Changes to a nanobody directed against BamD

The binder covered a mostly helical surface of the outer membrane protein assembly factor BamD from Cytophagales, where a patch of aromatic side chains was bordered by charged ones. The target sequence may represent only one domain of the protein.

Target sequence: MMALFISSCSNFKKIEKNEDWRVKYEAALNYYNKKDYYRAAILFEQIRPIVRGLPEGEKVEFYLAYCQYNERTYLLASNQFRVL

Starting nanobody (VHH) sequence: DVQLQESGGGSVQAGGSLTLSCTASGLVSSIEFMGWYRQAPGKERELIATISDGGVPTYKDSVQGRFIITRDNTGDNTKSTVTLQMNRLKPEDTAVYYCNTLEKITQDLTWGQGTRVTVSS

Computed backbone of the complex, before any changes:
């Protein structure tokens, strides 16, 4: 039995409140690898100004660009169906 | 290990075009992203174009519609070439352009030596 349904929103909110950018970075990668580009992008955006000038900052730029591409493409497809 | 060779660049008048090329060699099957950063004098490096291992391109708004990133995967597991076609160049595109790669397994970043692009008004 997986307890995923009861903890998914509360786990994300707990991670967002964490002030350690390293925790957020690892969680963002986990969301990214599960193709949850929405949550990954939120966390990558939060740490982006903190990791500027670090190697992780340059990696965040790649991951965040890809997350934003996927979110933008999803929204465009959804809008096409909603027009009617 | 991944090794990068950059080529292209040079001087062009505003409105002109240039093509930059970057060939990655070595363990290229595990490269998750290839991309181009640029650094204008006195500015920080900025990521302007990326391409994923699945061929998905992304662009910074300032180059969207003018620059085209493509990846050439013809024939060889030991090399991967990415190309940046730069059209309708503007003086503000003047910078040193760096190819880089992000390796999937190690998460290592590899950087090229940089290629100067100068756009005259």
């Amino acid at each position: 039995m997986m307890a995923l349904f009861i903890s998914s929103c509360s786990n994300f909110k707990k991670i967002e409140k964490n002030e350690d950018w390293r925790v957020k970075y690892e969680a963002a990668l986990n969301y990214y690898n599960k193709k949850d580009y929405y949550r990954a992008a939120i966390l990558f955006e939060q740490i982006r100004p903190i990791v500027r000038g670090l190697p992780e900052g340059e990696k965040v730029e790649f991951y965040l660009a890809y997350c934003q591409y996927n979110e933008r493409t999803y929204l465009l497809a959804s809008n096409q169906f909603r027009v009617l | 290990d991944v090794q990068l060779q950059e080529s292209g660049g040079g001087s062009v008048q505003a409105g002109g075009s240039l093509t930059l090329s970057c060939t990655a060699s070595g363990l290229v099957s595990s490269i998750e992203f290839m991309g181009w950063y640029r650094q204008a004098p006195g500015k920080e490096r900025e990521l302007i174009a990326t391409i994923s291992d699945g061929g998905v391109p992304t662009y910074k708004d300032s180059v969207q519609g003018r620059f085209i990133i493509t990846r050439d995967n013809t024939g060889d597991n030991t090399k991967s070439t990415v190309t940046l076609q730069m059209n309708r160049l503007k003086p503000e595109d003047t910078a040193v352009y760096y190819c880089n790669t992000l390796e999937k397994i190690t998460q290592d970043l590899t950087w090229g030596q940089g290629t100067r692009v100068t756009v005259s008004s």

Residues are numbered sequentially along each chain, not by an antibody scheme. Structures and binding changes alike were computed rather than measured, each outcome reflecting how a model judged that variant's interface.

At the start, the binder's three loops (CDR1, CDR2 and CDR3) and part of its framework met the target. Binder residues F33, L47, T50, N100, L102 and L109 surrounded the target's F62, while CDR2 reached along the same helix to Y66 and Y69. Each round changed the running best, initially this design, and was compared with it. Only improvements were carried forward.

In round 1, due to F33D, the predicted interaction was severely undermined. The binder's F33, in CDR1, had rested against the target's F62, Y63 and Y66, and with aspartate the model found no reliable binding arrangement. A small charged group was probably a poor substitute for a ring among these aromatics.

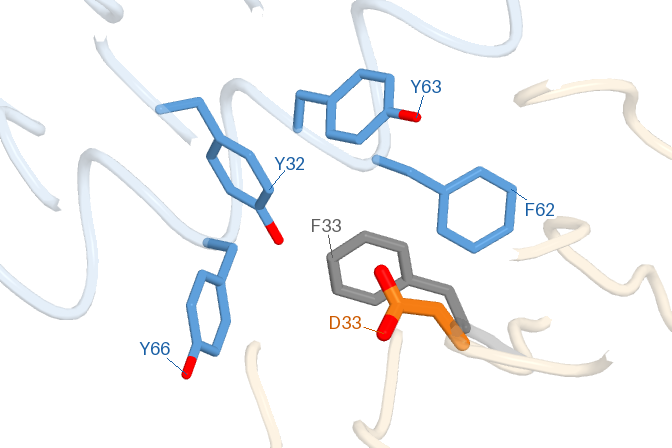
F33D laid onto the earlier pose near target Y32, F62, Y63 and Y66, with the old side chain gray, the new one orange and target residues blue. In every panel, a dashed line is a polar contact in that particular model; the description keeps to bonds found in a majority of the models.

In round 2, the S52K, N100H and L102F changes greatly compromised predicted affinity. S52 in CDR2 had touched the target's Y66, while in CDR3, N100 had met its F62 and L102 its K59, F62 and Y63. The variant could not be placed with confidence. All three replacements were larger, so crowding was plausible, though none could be singled out.

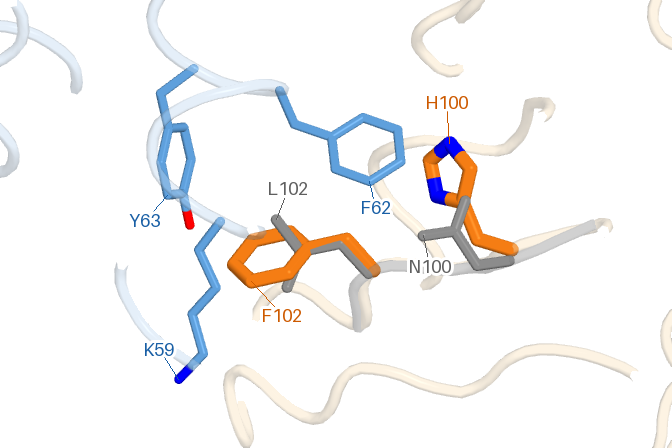
L102F and N100H laid onto the earlier pose near target K59, F62 and Y63.

In round 3, K104R and I105G, within the binder's CDR3, favored predicted binding and entered the running best. Neither position touched the target steadily before or after, so contacts did not explain the gain. Arginine kept the positive charge and glycine may have let the loop bend more freely, but their effects were not separated.

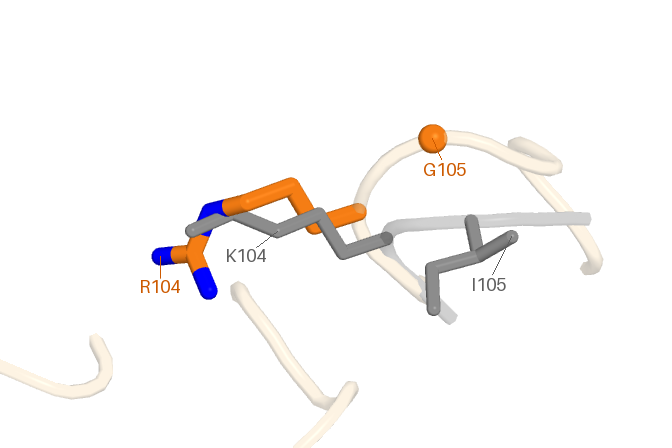
K104R and I105G, with no target residue close enough to draw.

In round 4, T106D rendered the binder far less potent at binding in the prediction. This CDR3 threonine had made no persistent contact with the target, yet adding a negative charge there left the complex without a dependable pose. The contacts offered no explanation.

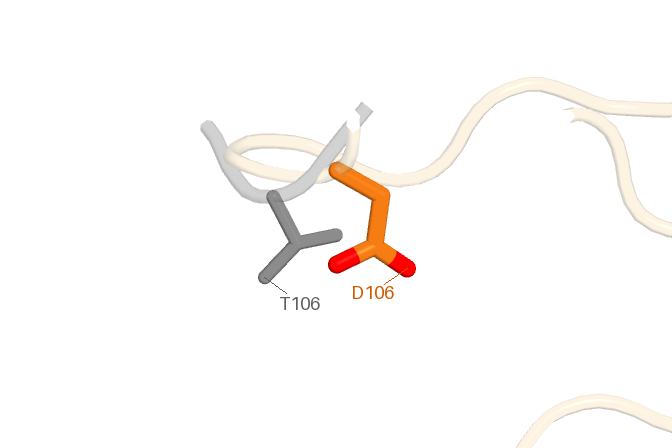
T106D laid onto the earlier pose, with no target residue close enough to draw.

In round 5, G35E, L102I and L109D amounted to a large downgrade to predicted binding, with no convincing complex. G35 in CDR1 had only grazed the target's F62, against which both CDR3 leucines lay, L109 also meeting the target's E58. Placing two acids beside an aromatic ring and a glutamate may have been costly, although the isoleucine could also have contributed.

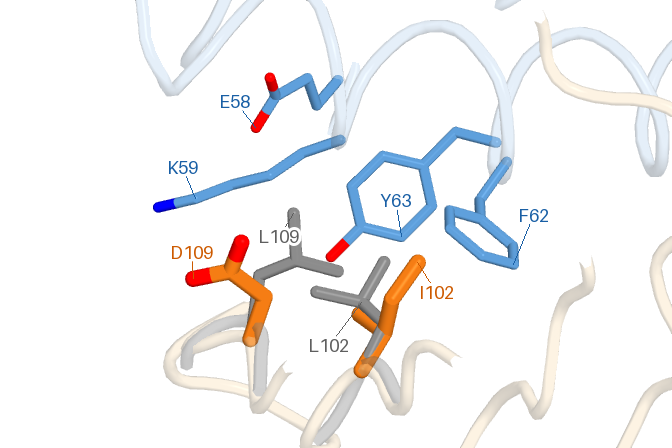
L102I and L109D laid onto the earlier pose near target E58, K59, F62 and Y63.

In round 6, with S52W present, the binder's hold was predicted to loosen sharply. The small serine had sat against the target's Y66, whereas tryptophan gave no trustworthy pose. Aromatic rings often stack well, but there was probably too little room here for another.

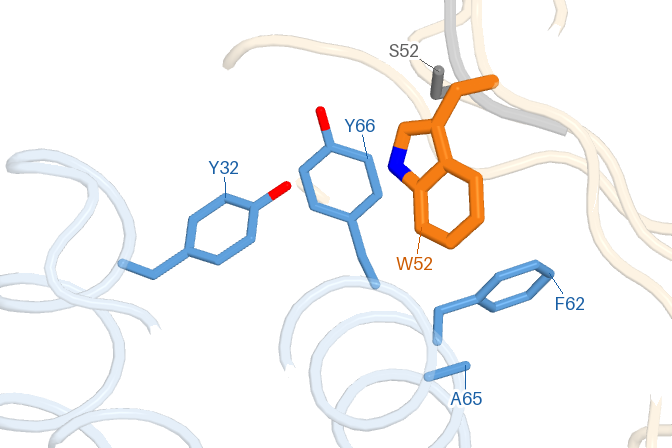
S52W with target Y32, F62, A65 and Y66.

In round 7, due to G35S and S52I, the modelled interaction was badly undermined and its geometry became uncertain. The changes added bulk beside the target's F62 and Y66, respectively. This was consistent with a close fit against the helix, though either change might have been responsible.

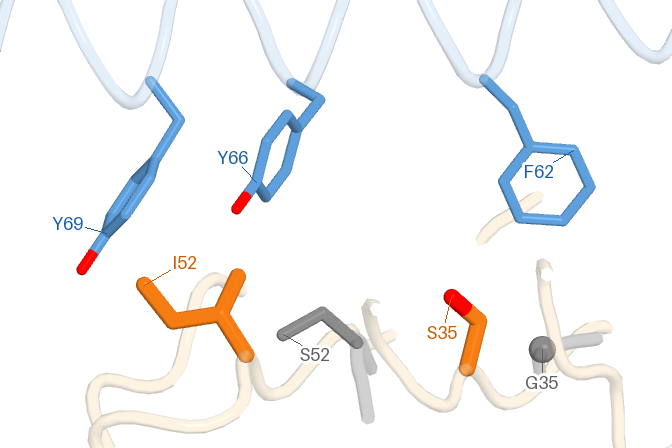
S52I and G35S with target F62, Y66 and Y69.

In round 8, the G35N and L102Q changes heavily compromised expected affinity, and no firm pose emerged. Both introduced polar amides near the target's F62, one in place of a glycine that scarcely reached it and one in place of a leucine that lay against it. Burying amides without hydrogen-bond partners could have accounted for the loss.

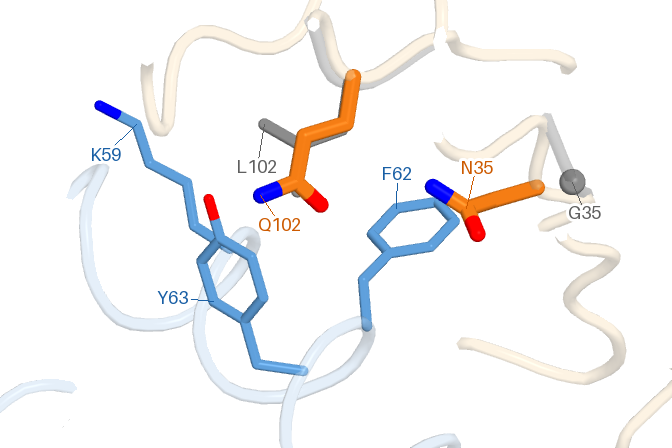
L102Q and G35N laid onto the earlier pose near target K59, F62 and Y63.

In round 9, V56W, within CDR2, strongly disfavored predicted binding. Valine had touched both Y66 and Y69 of the target, but tryptophan kept only Y69, and the binder's F33 lost a contact with the target's Y32. The larger ring apparently could not nestle against both tyrosines as the compact valine had.

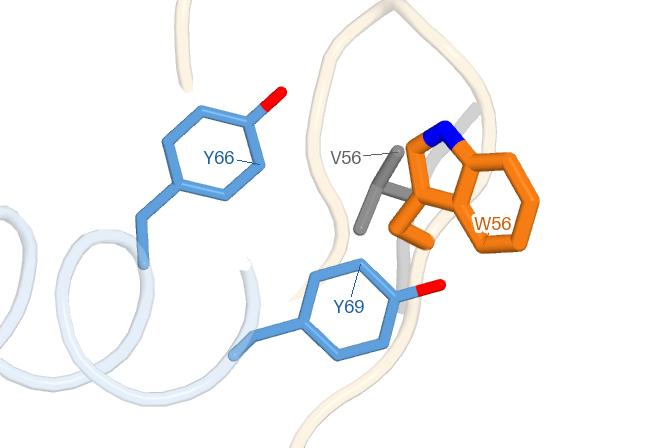
V56W with target Y66 and Y69.

In round 10, L102V rendered the binder more potent at binding in the model, and this became the running best. Valine retained leucine's contacts with the target's K59, F62 and Y63. Meanwhile the binder's E32 gained packing and a hydrogen bond with the target's Y63, and the backbone of its G105 formed a hydrogen bond to K59. The shorter hydrophobic side chain may have let neighboring loops settle closer.

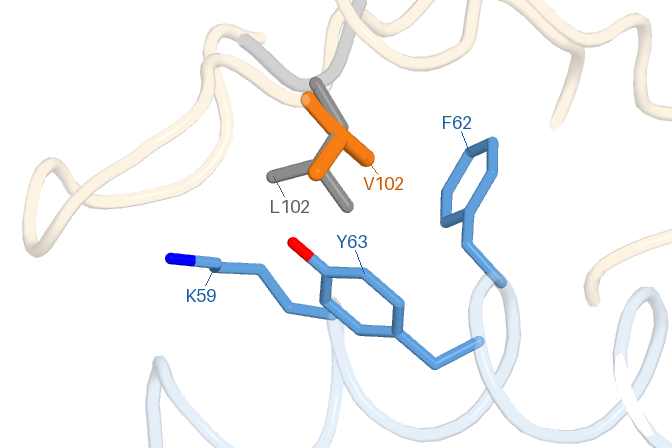
L102V with target K59, F62 and Y63.

In round 11, L109M was a steep downgrade to computed binding. Methionine met the same target residues as leucine, E58, K59 and F62, but the rest of CDR3 rearranged its contacts. The binder's Q107 gained packing with the target's L29, K59 and Y63, whereas its V102 and G105 lost their contacts with K59 and its D108 left the target's P55. The branched leucine perhaps supported the loop better than flexible methionine did.

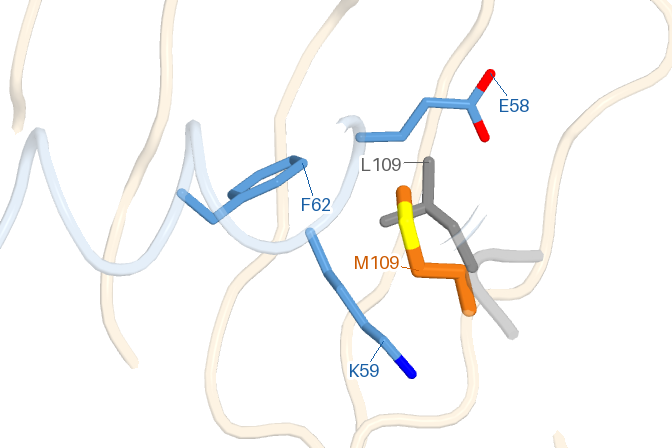
L109M with target E58, K59 and F62.

In round 12, given E32D and G35A in CDR1, the binder's hold was expected to loosen greatly. Its E32 had been hydrogen-bonded to the target's Y32 and Y63, and the variant had no reliable placement. Aspartate may have been too short to reach them, or alanine may have crowded the target's F62.

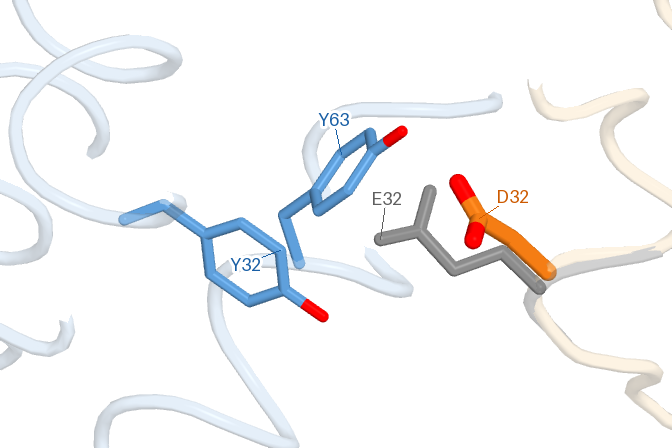
E32D laid onto the earlier pose near target Y32 and Y63.

In round 13, due to P57L, V102L and T106D, the predicted interaction was reinforced, giving a new running best. Position 57 in CDR2 still only brushed the target's Y69, and the restored L102 kept the contacts valine had made. T106 had hardly reached the target's K59, but D106 formed a salt bridge and a backbone hydrogen bond with it. It also hydrogen-bonded to the target's Y25 and Y63 and lay against Y25 and L29, despite the like charge of E26 nearby. The binder's D108 gained a salt bridge to K59, while the E32 and G105 contacts acquired in round 10 disappeared.

An acid suited this cluster of a lysine and tyrosine hydroxyls, yet the design differed from the poorly rated variant of round 4 only by P57L. Any benefit of D106 therefore seemed to depend on that change, for reasons the contacts did not reveal.

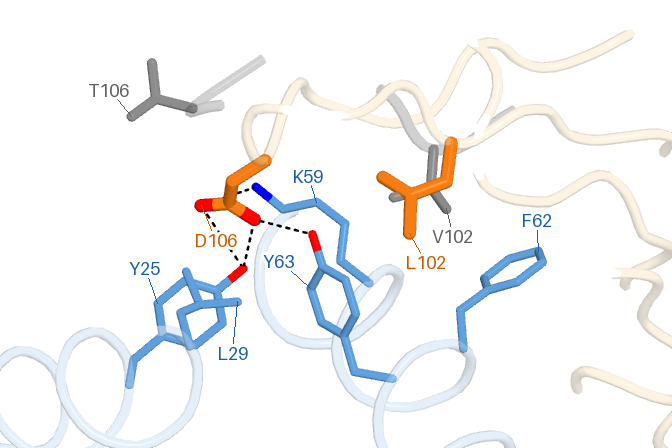
V102L and T106D with target Y25, L29, K59, F62 and Y63.

In round 14, the F33Y change severely compromised predicted affinity. Phenylalanine had lain against the target's F62 and Y66, and one added hydroxyl left the pose unresolved. Together with F33D, this suggested that the site preferred a wholly nonpolar side chain.

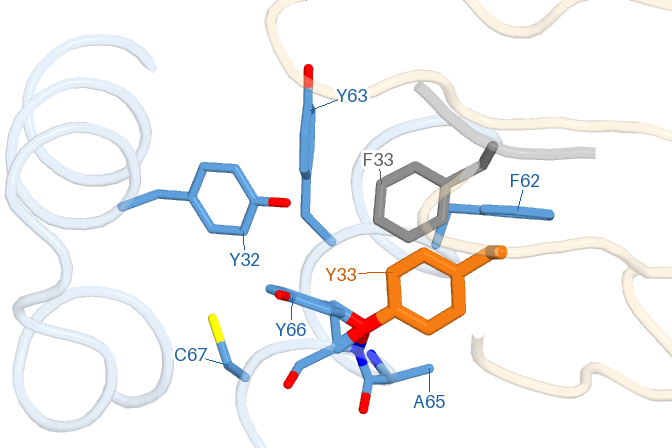
F33Y with target Y32, F62, Y63, A65 and Y66.

In round 15, S52Y and L102Y, within the binding loops, strongly disfavored modelled binding. Y52 packed against the target's F62 and Y66 and hydrogen-bonded to their backbone, and the binder's Q107 gained a backbone hydrogen bond to K59. However, Y102 kept only the target's K59, losing F62 and Y63. The binder's E32, F33 and Y37 also lost contacts with the target's Y32, Y66 and E58, respectively. The two rings seemingly made new contacts at the expense of the wider fit.

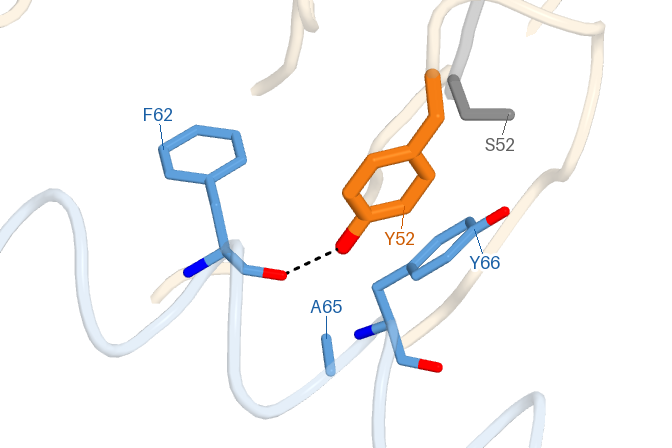
S52Y with target F62, A65 and Y66.

In round 16, D106T and D108K rendered the binder less potent at binding in the prediction. Both CDR3 aspartates had formed salt bridges with the target's K59, and neither replacement held a lasting contact. The binder's Q107 gained a hydrogen bond to the target's Y25, which apparently did not compensate. The loss supported a joint role for the acids without separating them.

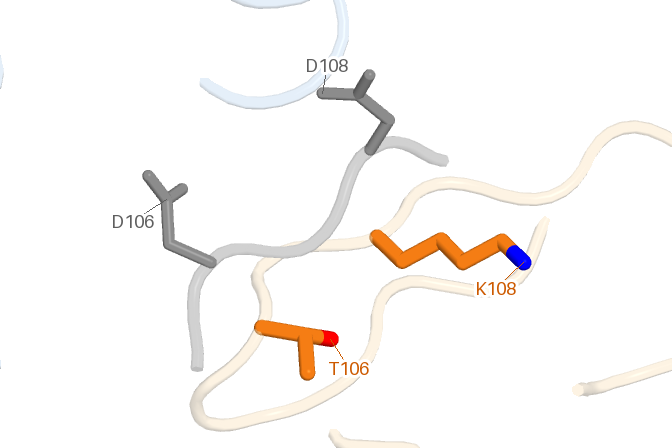
D106T and D108K, with the old binder laid onto the new pose and no target residue close enough to draw.

In round 17, G35R, T50I and N100I represented a major downgrade to expected binding, leaving no credible pose. These positions, one in each loop, all bordered the target's F62, and larger side chains may have filled the space its ring needed. Every replacement of G35 had fared badly, but always alongside other changes.

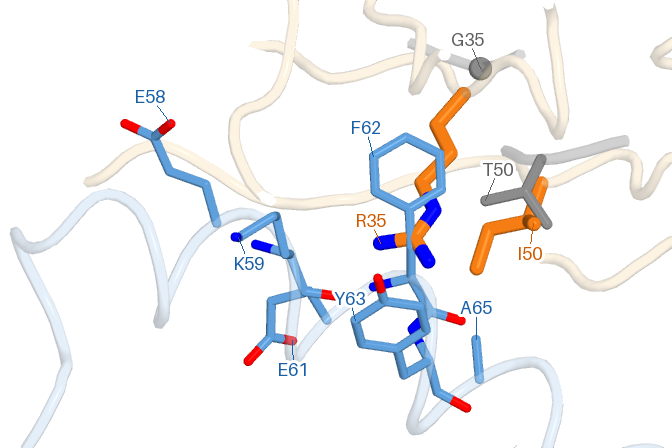
G35R and T50I laid onto the earlier pose near target E58, K59, E61, F62, Y63 and A65.

In round 18, with L102Y alone, the binder's hold was predicted to loosen drastically. Leucine had fitted against the target's K59, F62 and Y63, while tyrosine produced no assured complex. This change was thus sufficient for a large loss, probably because its ring was too bulky for a site that accommodated leucine and valine.

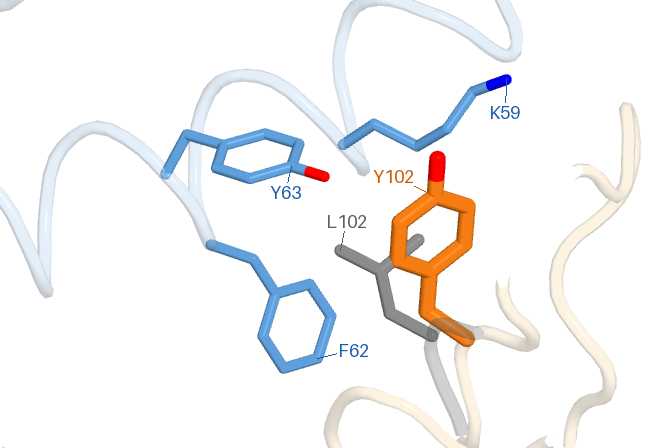
L102Y with target K59, F62 and Y63.

The best design overall was that of round 13, which differed from the start by P57L, K104R, I105G and T106D. Its interface was modelled with confidence, and its predicted binding was far better than that of the starting design.

Final sequence: DVQLQESGGGSVQAGGSLTLSCTASGLVSSIEFMGWYRQAPGKERELIATISDGGVLTYKDSVQGRFIITRDNTGDNTKSTVTLQMNRLKPEDTAVYYCNTLERGDQDLTWGQGTRVTVSS

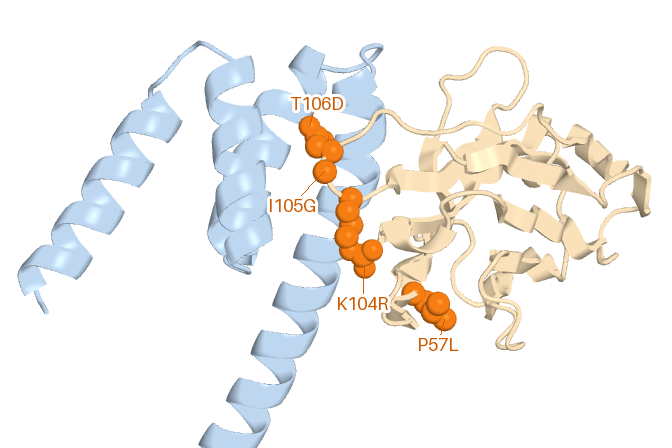
The final complex, with the target pale blue, the binder pale orange and side chains that differ from the start as orange spheres.

The predictions favored a binder that enclosed the target's F62 and neighboring tyrosines without crowding them. This meant phenylalanine at binder position 33, leucine or valine at 102, leucine at 109, and compact side chains such as serine at 52 and valine at 56. G35, T50, N100 and the hydrogen-bonding E32 were best retained, although none was changed alone.

Around that center, the predictions favored complementary polar groups. Aspartates at binder positions 106 and 108 paired with the target's K59, with D106 favored only in the company of L57. The unchanged framework supplied salt bridges from E44 to the target's R52 and from R45 to its E58, which Y37 and W111 also hydrogen-bonded. The changes to avoid were large rings at binder positions 52, 56 and 102, polar groups at 33, methionine at 109, and joint removal of the acids facing K59.